# Substitutions in a nanobody against a bacterial Ig-like domain

The target was a bacterial Ig-like domain-containing protein from Bacillota: MNDFEGVSMSVVEESISKTGVTVVIENDSEKEMEYGESYALEKKINGRWYKVPIILKGNHGFEAIAYTVPPSSAVEWKTSWNGLYGTLKNGEYRIVKDVMDFREAGDYDKYNLAAEFEINE

The starting nanobody, numbered sequentially along its chain: DVQLVESGGGLVHPGGSLRLSCAASGRTSSLLDMGWFRQAPGKDREFVAAIRLRIGKTYYADSVQGRFTISRDNDKNSVYLQMNSLKPEDTAVYYCAASDDYIRVSSEEEYAYWGRGTQVTVSS

A model of the two together, with the target as the first chain:
């Protein structure tokens, strides 16, 4: 988790809601990084992280869209999870997202980013 | 379209403190990164500190780490530089800079908007 030097993810505090969030993905590395629409939510319960249950019935997936974060830059990415996770309760959470050092099909490295946030409405 | 006005400069003894302010006006809702640079006479302008406005993450030059604190007040479209434990080598004109992109915050050439500067003099 947060396992690539120079690449990080942070929550835009004023964007925090029970149904979504905006994050900033920073790339201070020398590599172009890729990310997509996929993410997961985890909730902290008694000091441990648990996956937030998905409420969407049937098969689900994320759009197969790739974005880039150029070297020495940052981007914003926004998600609304109301359809996938519903309206979250108050608590401590983190959003988990993969980024990739993508070179070609079958030749990439994947890294996990996490950003913590709190809902206390 | 964006104007930056620095204030709070002045003369202070070594070990003293000053607080600089930078007020942004105009099309300020687009601003993403803001920072402070300084230029001593006969020297190149150098990075001091920066903040990513939307997440509050701060960055500092090694020479000021632990002594200077950058902060923001998004409601007033302002950033501040609290300068403590001032040294004679901190004497410079301090410039506020801003960008409407996420940039490499230490690279002065990436900032689109600049203030006119405020003089800070640290002298016994």
């Amino acid at each position: 988790m947060n396992d690539f030097e120079g690449v990080s993810m942070s929550v835009v505090e004023e964007s925090i809601s029970k149904t979504g969030v905006t994050v900033v993905i920073e790339n201070d590395s020398e590599k172009e990084m890729e990310y997509g629409e996929s993410y997961a939510l985890e909730k902290k319960i008694n000091g441990r992280w648990y996956k937030v249950p998905i409420i969407l019935k049937g098969n689900h997936g994320f759009e197969a869209i790739a974005y880039t974060v150029p070297p020495s830059s940052a981007v914003e990415w926004k998600t609304s999870w109301n359809g996938l996770y519903g309206t979250l309760k108050n608590g401590e959470y983190r959003i988990v997202k993969d980024v990739m050092d993508f070179r070609e099909a079958g030749d990439y490295d994947k890294y996990n980013l996490a950003a913590e946030f709190e809902i206390n409405e | 379209d964006v104007q930056l006005v620095e204030s709070g400069g002045g003369l202070v003894h070594p070990g003293g403190s000053l607080r600089l302010s930078c007020a942004a006006s105009g099309r300020t809702s687009s601003l993403l990164d803001m920072g402070w640079f300084r230029q001593a006479p006969g020297k190149d302008r150098e990075f001091v500190a920066a903040i990513r406005l939307r997440i509050g993450k701060t960055y500092y030059a090694d020479s000021v780490q632990g002594r200077f604190t950058i902060s923001r007040d998004n409601d007033k479209n302002s950033v501040y530089l609290q300068m403590n434990s001032l040294k004679p080598e901190d004497t410079a004109v301090y410039y506020c800079a801003a960008s409407d992109d996420y940039i490499r915050v230490s690279s002065e050439e990436e900032y689109a908007y600049w203030g006119r500067g405020t003089q800070v003099t640290v002298s016994s």

All structures and effects described here came from a model's predictions, and none was measured.

## 1. Arg54→Tyr + Tyr102→Val

Arg54→Tyr + Tyr102→Val made the nanobody far less likely to bind, by the model. In the starting design, the first baseline, Arg54 in CDR2 lay against the target's Val12 and Glu76 and formed salt bridges with Glu14 and Glu76. Tyr102 in CDR3 covered the target's Val24, Ala74 and Glu76, hydrogen bonding to the last. The variant could not be placed reliably, perhaps because both of Glu76's polar partners were gone.

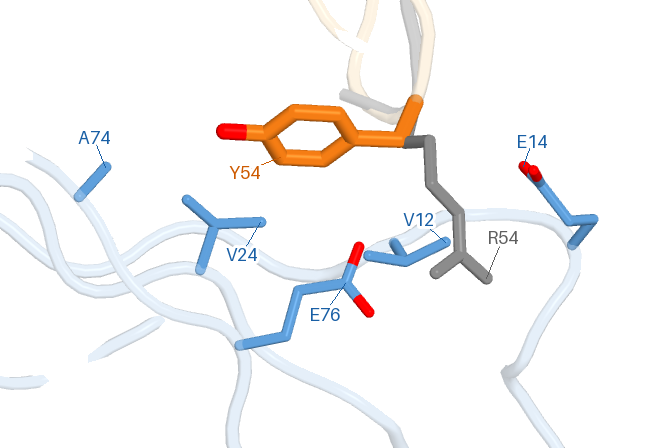
Arg54→Tyr overlaid on the baseline pose near target Val12, Glu14 and Glu76, with the old side chain gray, the new one orange and target residues blue. Here and below, any dashes link polar atoms that lie close in one sampled model; the discussion ignores those that don't recur across predictions.

## 2. Arg54→Lys

With Arg54→Lys, the predicted likelihood of binding stayed about the same. Lysine kept the contact with the target's Val12 and the salt bridge to Glu76, but lost the bridge to Glu14. This suggested that Glu14 was dispensable while a long, positive side chain still reached Glu76. The baseline retained arginine.

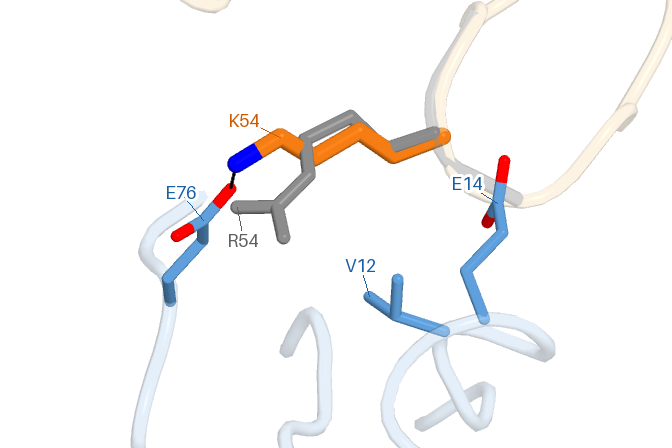
Arg54→Lys beside target Val12, Glu14 and Glu76.

## 3. Gly56→Ser

The model judged the Gly56→Ser variant more likely to bind, and it became the baseline. Neither residue at this CDR2 position touched the target consistently, so contacts did not explain the gain. Serine, being less flexible than glycine, may have steadied the loop.

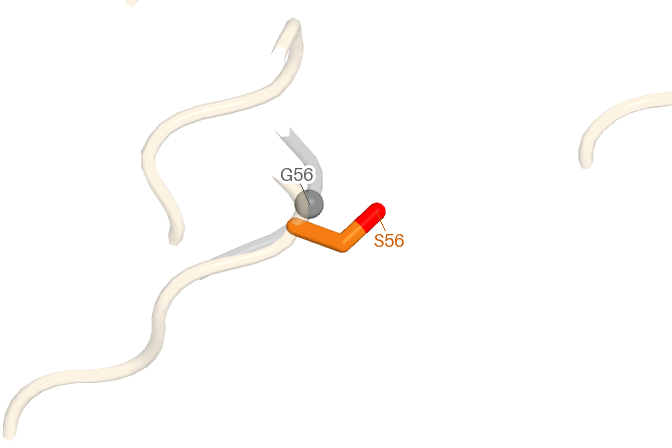
Gly56→Ser, with no target residue close enough to draw.

## 4. Arg54→Ile + Ile103→Tyr

Binding became far less likely in the model with Arg54→Ile + Ile103→Tyr, and both were discarded. Ile54 still rested against the target's Val12 and Glu76 but could form no salt bridges. In CDR3, Tyr103 reached the target's Ser72, where isoleucine had made no lasting contact, while neighboring Tyr102 lost touch with target Val24. The missing charge, a disturbed CDR3 or both could have been responsible.

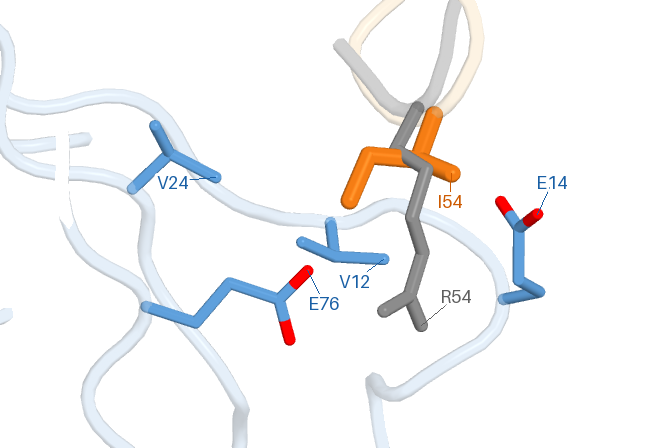
Arg54→Ile among target Val12, Glu14, Val24 and Glu76.

## 5. Arg52→Lys + Ile55→Trp

Arg52→Lys + Ile55→Trp, both in CDR2, gave a variant far less likely to bind, by the model. In the baseline, Arg52 formed a salt bridge with the target's Glu26, and Ile55 sat against its Ser10, Val12 and Val24. No dependable arrangement emerged for the variant. Tryptophan may have been too bulky for that largely nonpolar strand surface, though lysine's shorter reach could also have mattered.

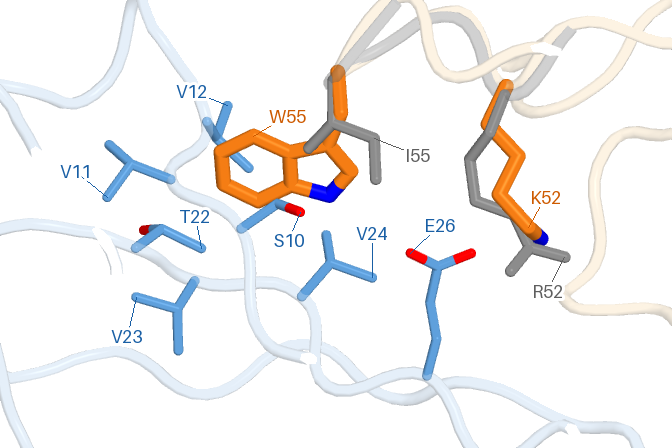
Arg52→Lys + Ile55→Trp overlaid on the baseline pose near target Ser10, Val12, Val24 and Glu26.

## 6. Arg54→Tyr + Ile103→Val

The model rated Arg54→Tyr + Ile103→Val far less likely to bind and could not settle on a placement. Ile103 had no regular contact to lose, whereas Arg54 had paired with the target's Glu14 and Glu76. Alongside variants 1, 2 and 4, this pointed to a need for positive charge at position 54, although no neutral residue was tested there alone.

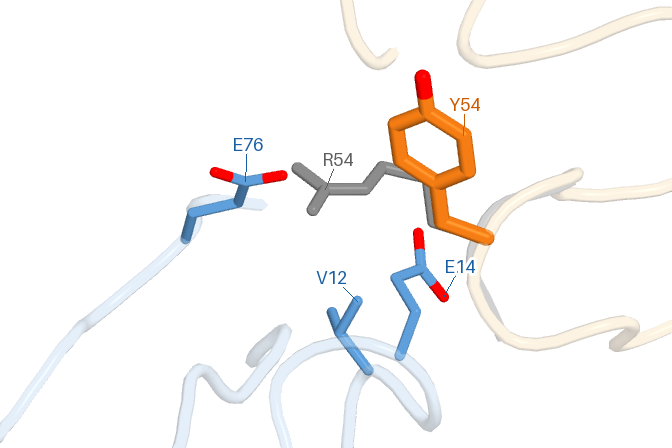
Arg54→Tyr beside target Val12, Glu14 and Glu76.

## 7. Val105→Leu + Glu108→Ala

Val105→Leu + Glu108→Ala raised the modelled likelihood of binding, and both joined the baseline. Neither CDR3 position made a persistent target contact before or after. Removing a negative charge may have eased the approach to a glutamate-rich site, or leucine may have supported the loop, but the two effects were not separated.

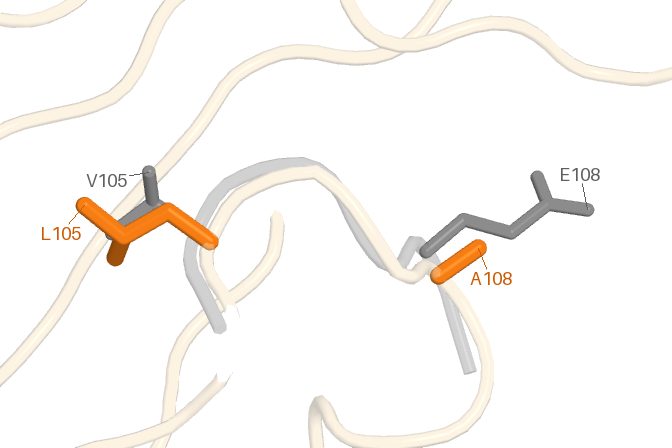
Val105→Leu + Glu108→Ala, with no target residue near enough to show.

## 8. Arg52→Asp + Tyr102→Met

A variant carrying Arg52→Asp + Tyr102→Met was far less likely to bind, by the model, and its position on the target was uncertain. Aspartate put a negative charge where arginine had paired with the target's Glu26. Methionine lacked both the ring that had covered target Val24 and Ala74 and the hydroxyl for bonding to Glu76. Either change could have undermined the interface.

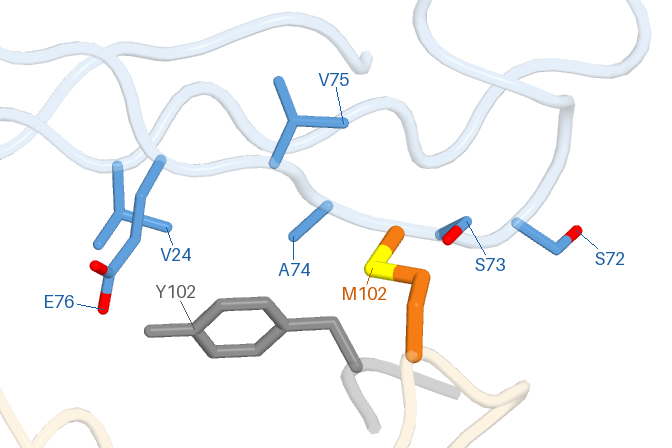
Tyr102→Met overlaid on the baseline pose near target Val24, Ala74 and Glu76.

## 9. Arg52→Glu

On its own, Arg52→Glu made predicted binding far less likely. Arginine had lain against the target's Glu26 and formed a salt bridge with it, whereas the variant found no convincing placement. The single substitution showed that position 52 mattered, probably because attraction to Glu26 had turned into repulsion.

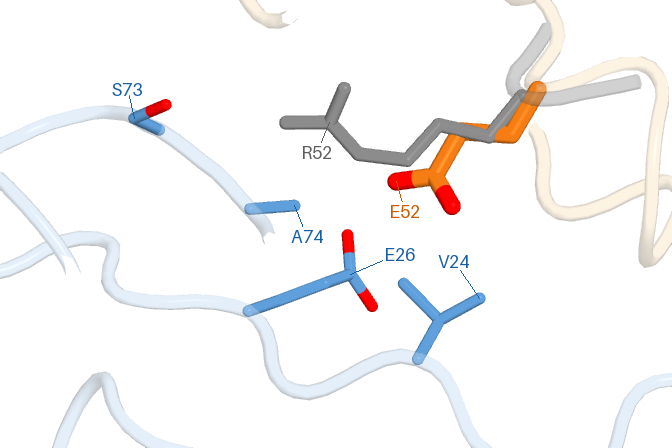
Arg52→Glu overlaid on the baseline pose near target Val24, Glu26 and Ala74.

## 10. Ile55→Leu + Tyr102→Leu

Ile55→Leu + Tyr102→Leu left the nanobody far less likely to bind in the model, with no trustworthy arrangement. Leucine matched Ile55 in size but branched differently, which may have spoiled the fit against the target's Ser10, Val12 and Val24. At position 102, it could not supply tyrosine's hydrogen bond to target Glu76. Keeping both side chains hydrophobic was evidently not enough.

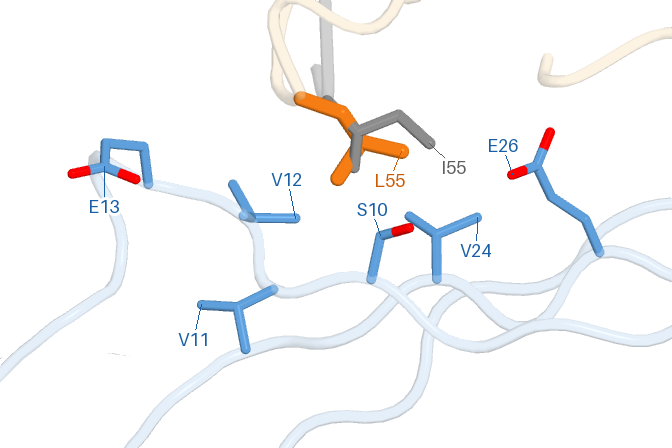
Ile55→Leu beside target Ser10, Val12 and Val24.

## 11. Asp101→Thr + Arg104→Lys

By the model, Asp101→Thr + Arg104→Lys was more likely to bind, and this CDR3 pair was carried forward. Lys104 stayed against the target's Ser72 but lacked arginine's hydrogen bond to it, and position 101 had no stable contact in either form. The contacts therefore did not account for the gain. As in variant 7, removing an acidic residue may have helped.

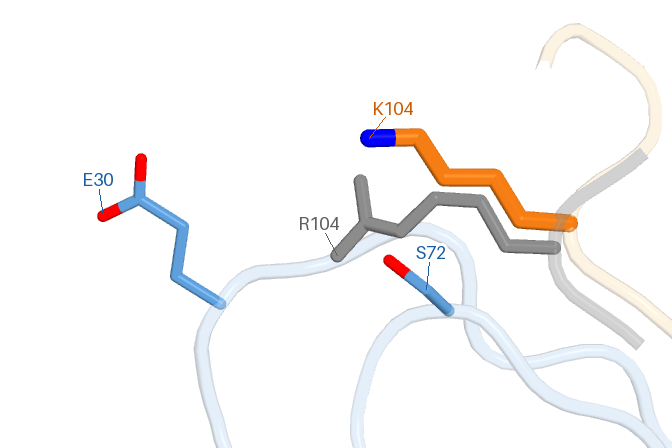
Arg104→Lys near target Glu30 and Ser72.

## 12. Tyr59→Asn + Lys104→Gly

Tyr59→Asn + Lys104→Gly lowered the predicted likelihood of binding, so the baseline stood. In CDR2, the shorter asparagine lost tyrosine's hydrogen bond to the target's Glu26. Gly104 traded lysine's contact with target Ser72 for a hydrogen bond between their backbones, and the binder's Lys57 came to rest against Glu26. These new contacts apparently did not compensate for the lost side chains.

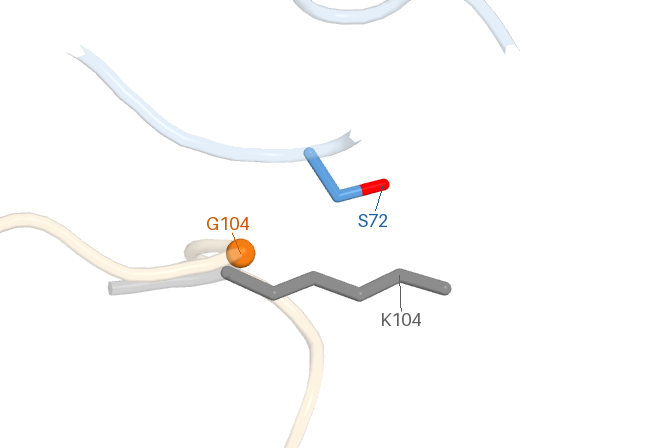
Lys104→Gly next to target Ser72.

## 13. Ile55→Phe + Tyr59→His

With Ile55→Phe + Tyr59→His, the model found binding far less likely and gave no reliable placement. Phenylalanine may have crowded the target's Ser10, Val12 and Val24, where isoleucine had fitted. Histidine may have been too short to preserve Tyr59's hydrogen bond to target Glu26.

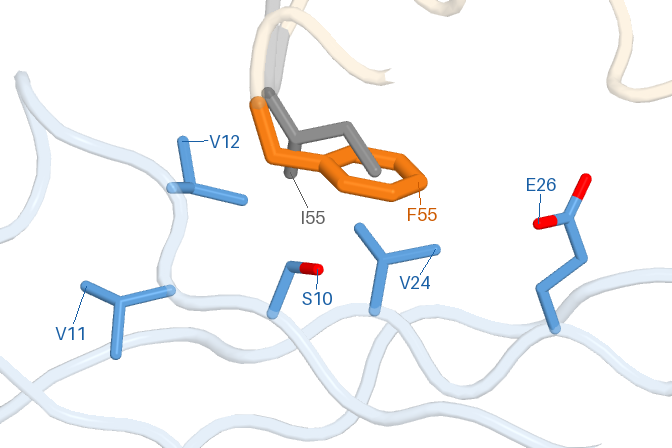
Ile55→Phe beside target Ser10, Val12 and Val24.

## 14. Ile55→Arg + Tyr102→Gly

The Ile55→Arg + Tyr102→Gly variant was far less likely to bind, by the model, and could not be positioned with confidence. Arginine brought charge to a spot that had faced the target's Val12 and Val24, while glycine removed the ring spanning Val24, Ala74 and Glu76. Together they probably stripped away much of the nonpolar contact.

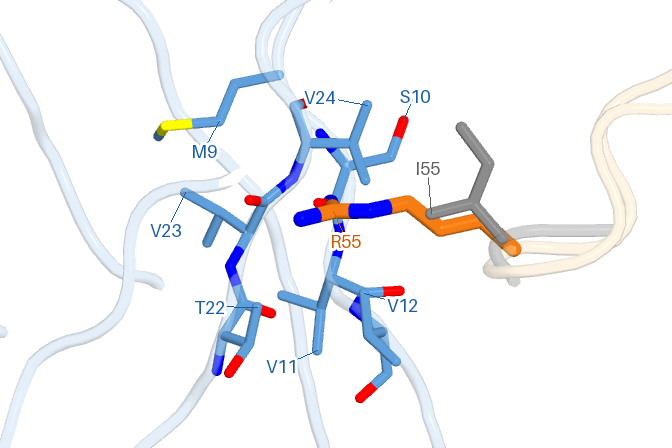
Ile55→Arg overlaid on the baseline pose near target Ser10, Val12 and Val24.

## 15. Arg52→Tyr

Arg52→Tyr sharply reduced the modelled likelihood of binding and was not kept. Tyrosine still lay against the target's Glu26, but the salt bridge was gone. With no opposing charge introduced this time, the result suggested that the attraction itself mattered, beyond simply filling the space.

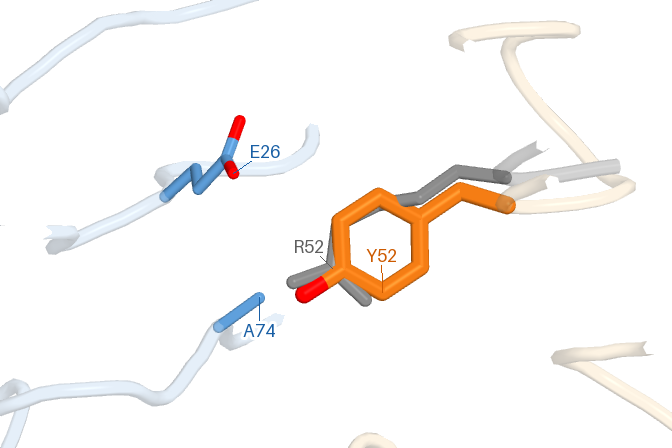
Arg52→Tyr beside target Glu26 and Ala74.

## The final design and what the predictions favored

The best design overall was variant 11: DVQLVESGGGLVHPGGSLRLSCAASGRTSSLLDMGWFRQAPGKDREFVAAIRLRISKTYYADSVQGRFTISRDNDKNSVYLQMNSLKPEDTAVYYCAASDTYIKLSSAEEYAYWGRGTQVTVSS

It carried Gly56→Ser + Asp101→Thr + Arg104→Lys + Val105→Leu + Glu108→Ala. By the model, it was far more likely to bind than the start, although confidence in its interface was only moderate.

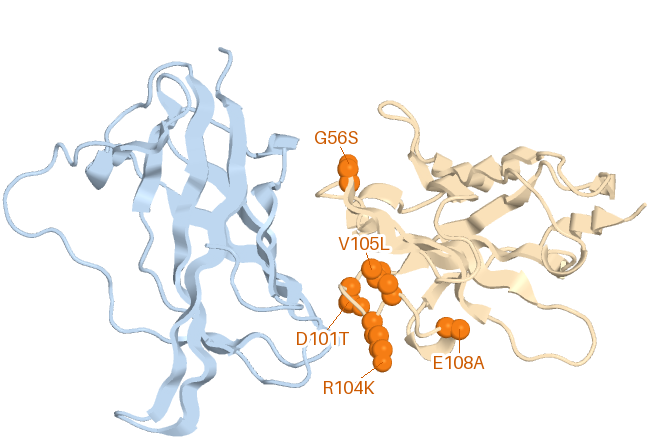
The final complex, with the target pale blue, the binder pale orange and side chains that differ from the start as orange spheres.

The predictions favored positive side chains facing the target's glutamates. The binder's Arg52 paired with Glu26, supported by Tyr59's hydrogen bond and a salt bridge from Lys57, which was never varied and also hydrogen bonded to target Ser8. Position 54 accepted arginine or lysine to reach target Glu76.

Between these charges, the favored arrangement kept the binder's Ile55 against target Ser10, Val12 and Val24, and its Tyr102 over Val24 and Ala74, bonded to Glu76. Every variant that replaced either was far less likely to bind in the model, though neither was changed alone. Lys104 sufficed beside target Ser72.

The predictions argued against neutral or acidic residues at binder position 52 and, less directly, against losing the charge at 54, enlarging Ile55 or replacing Tyr59 or Tyr102. They favored preserving that core and adjusting the surrounding loop positions, possibly toward less negative charge.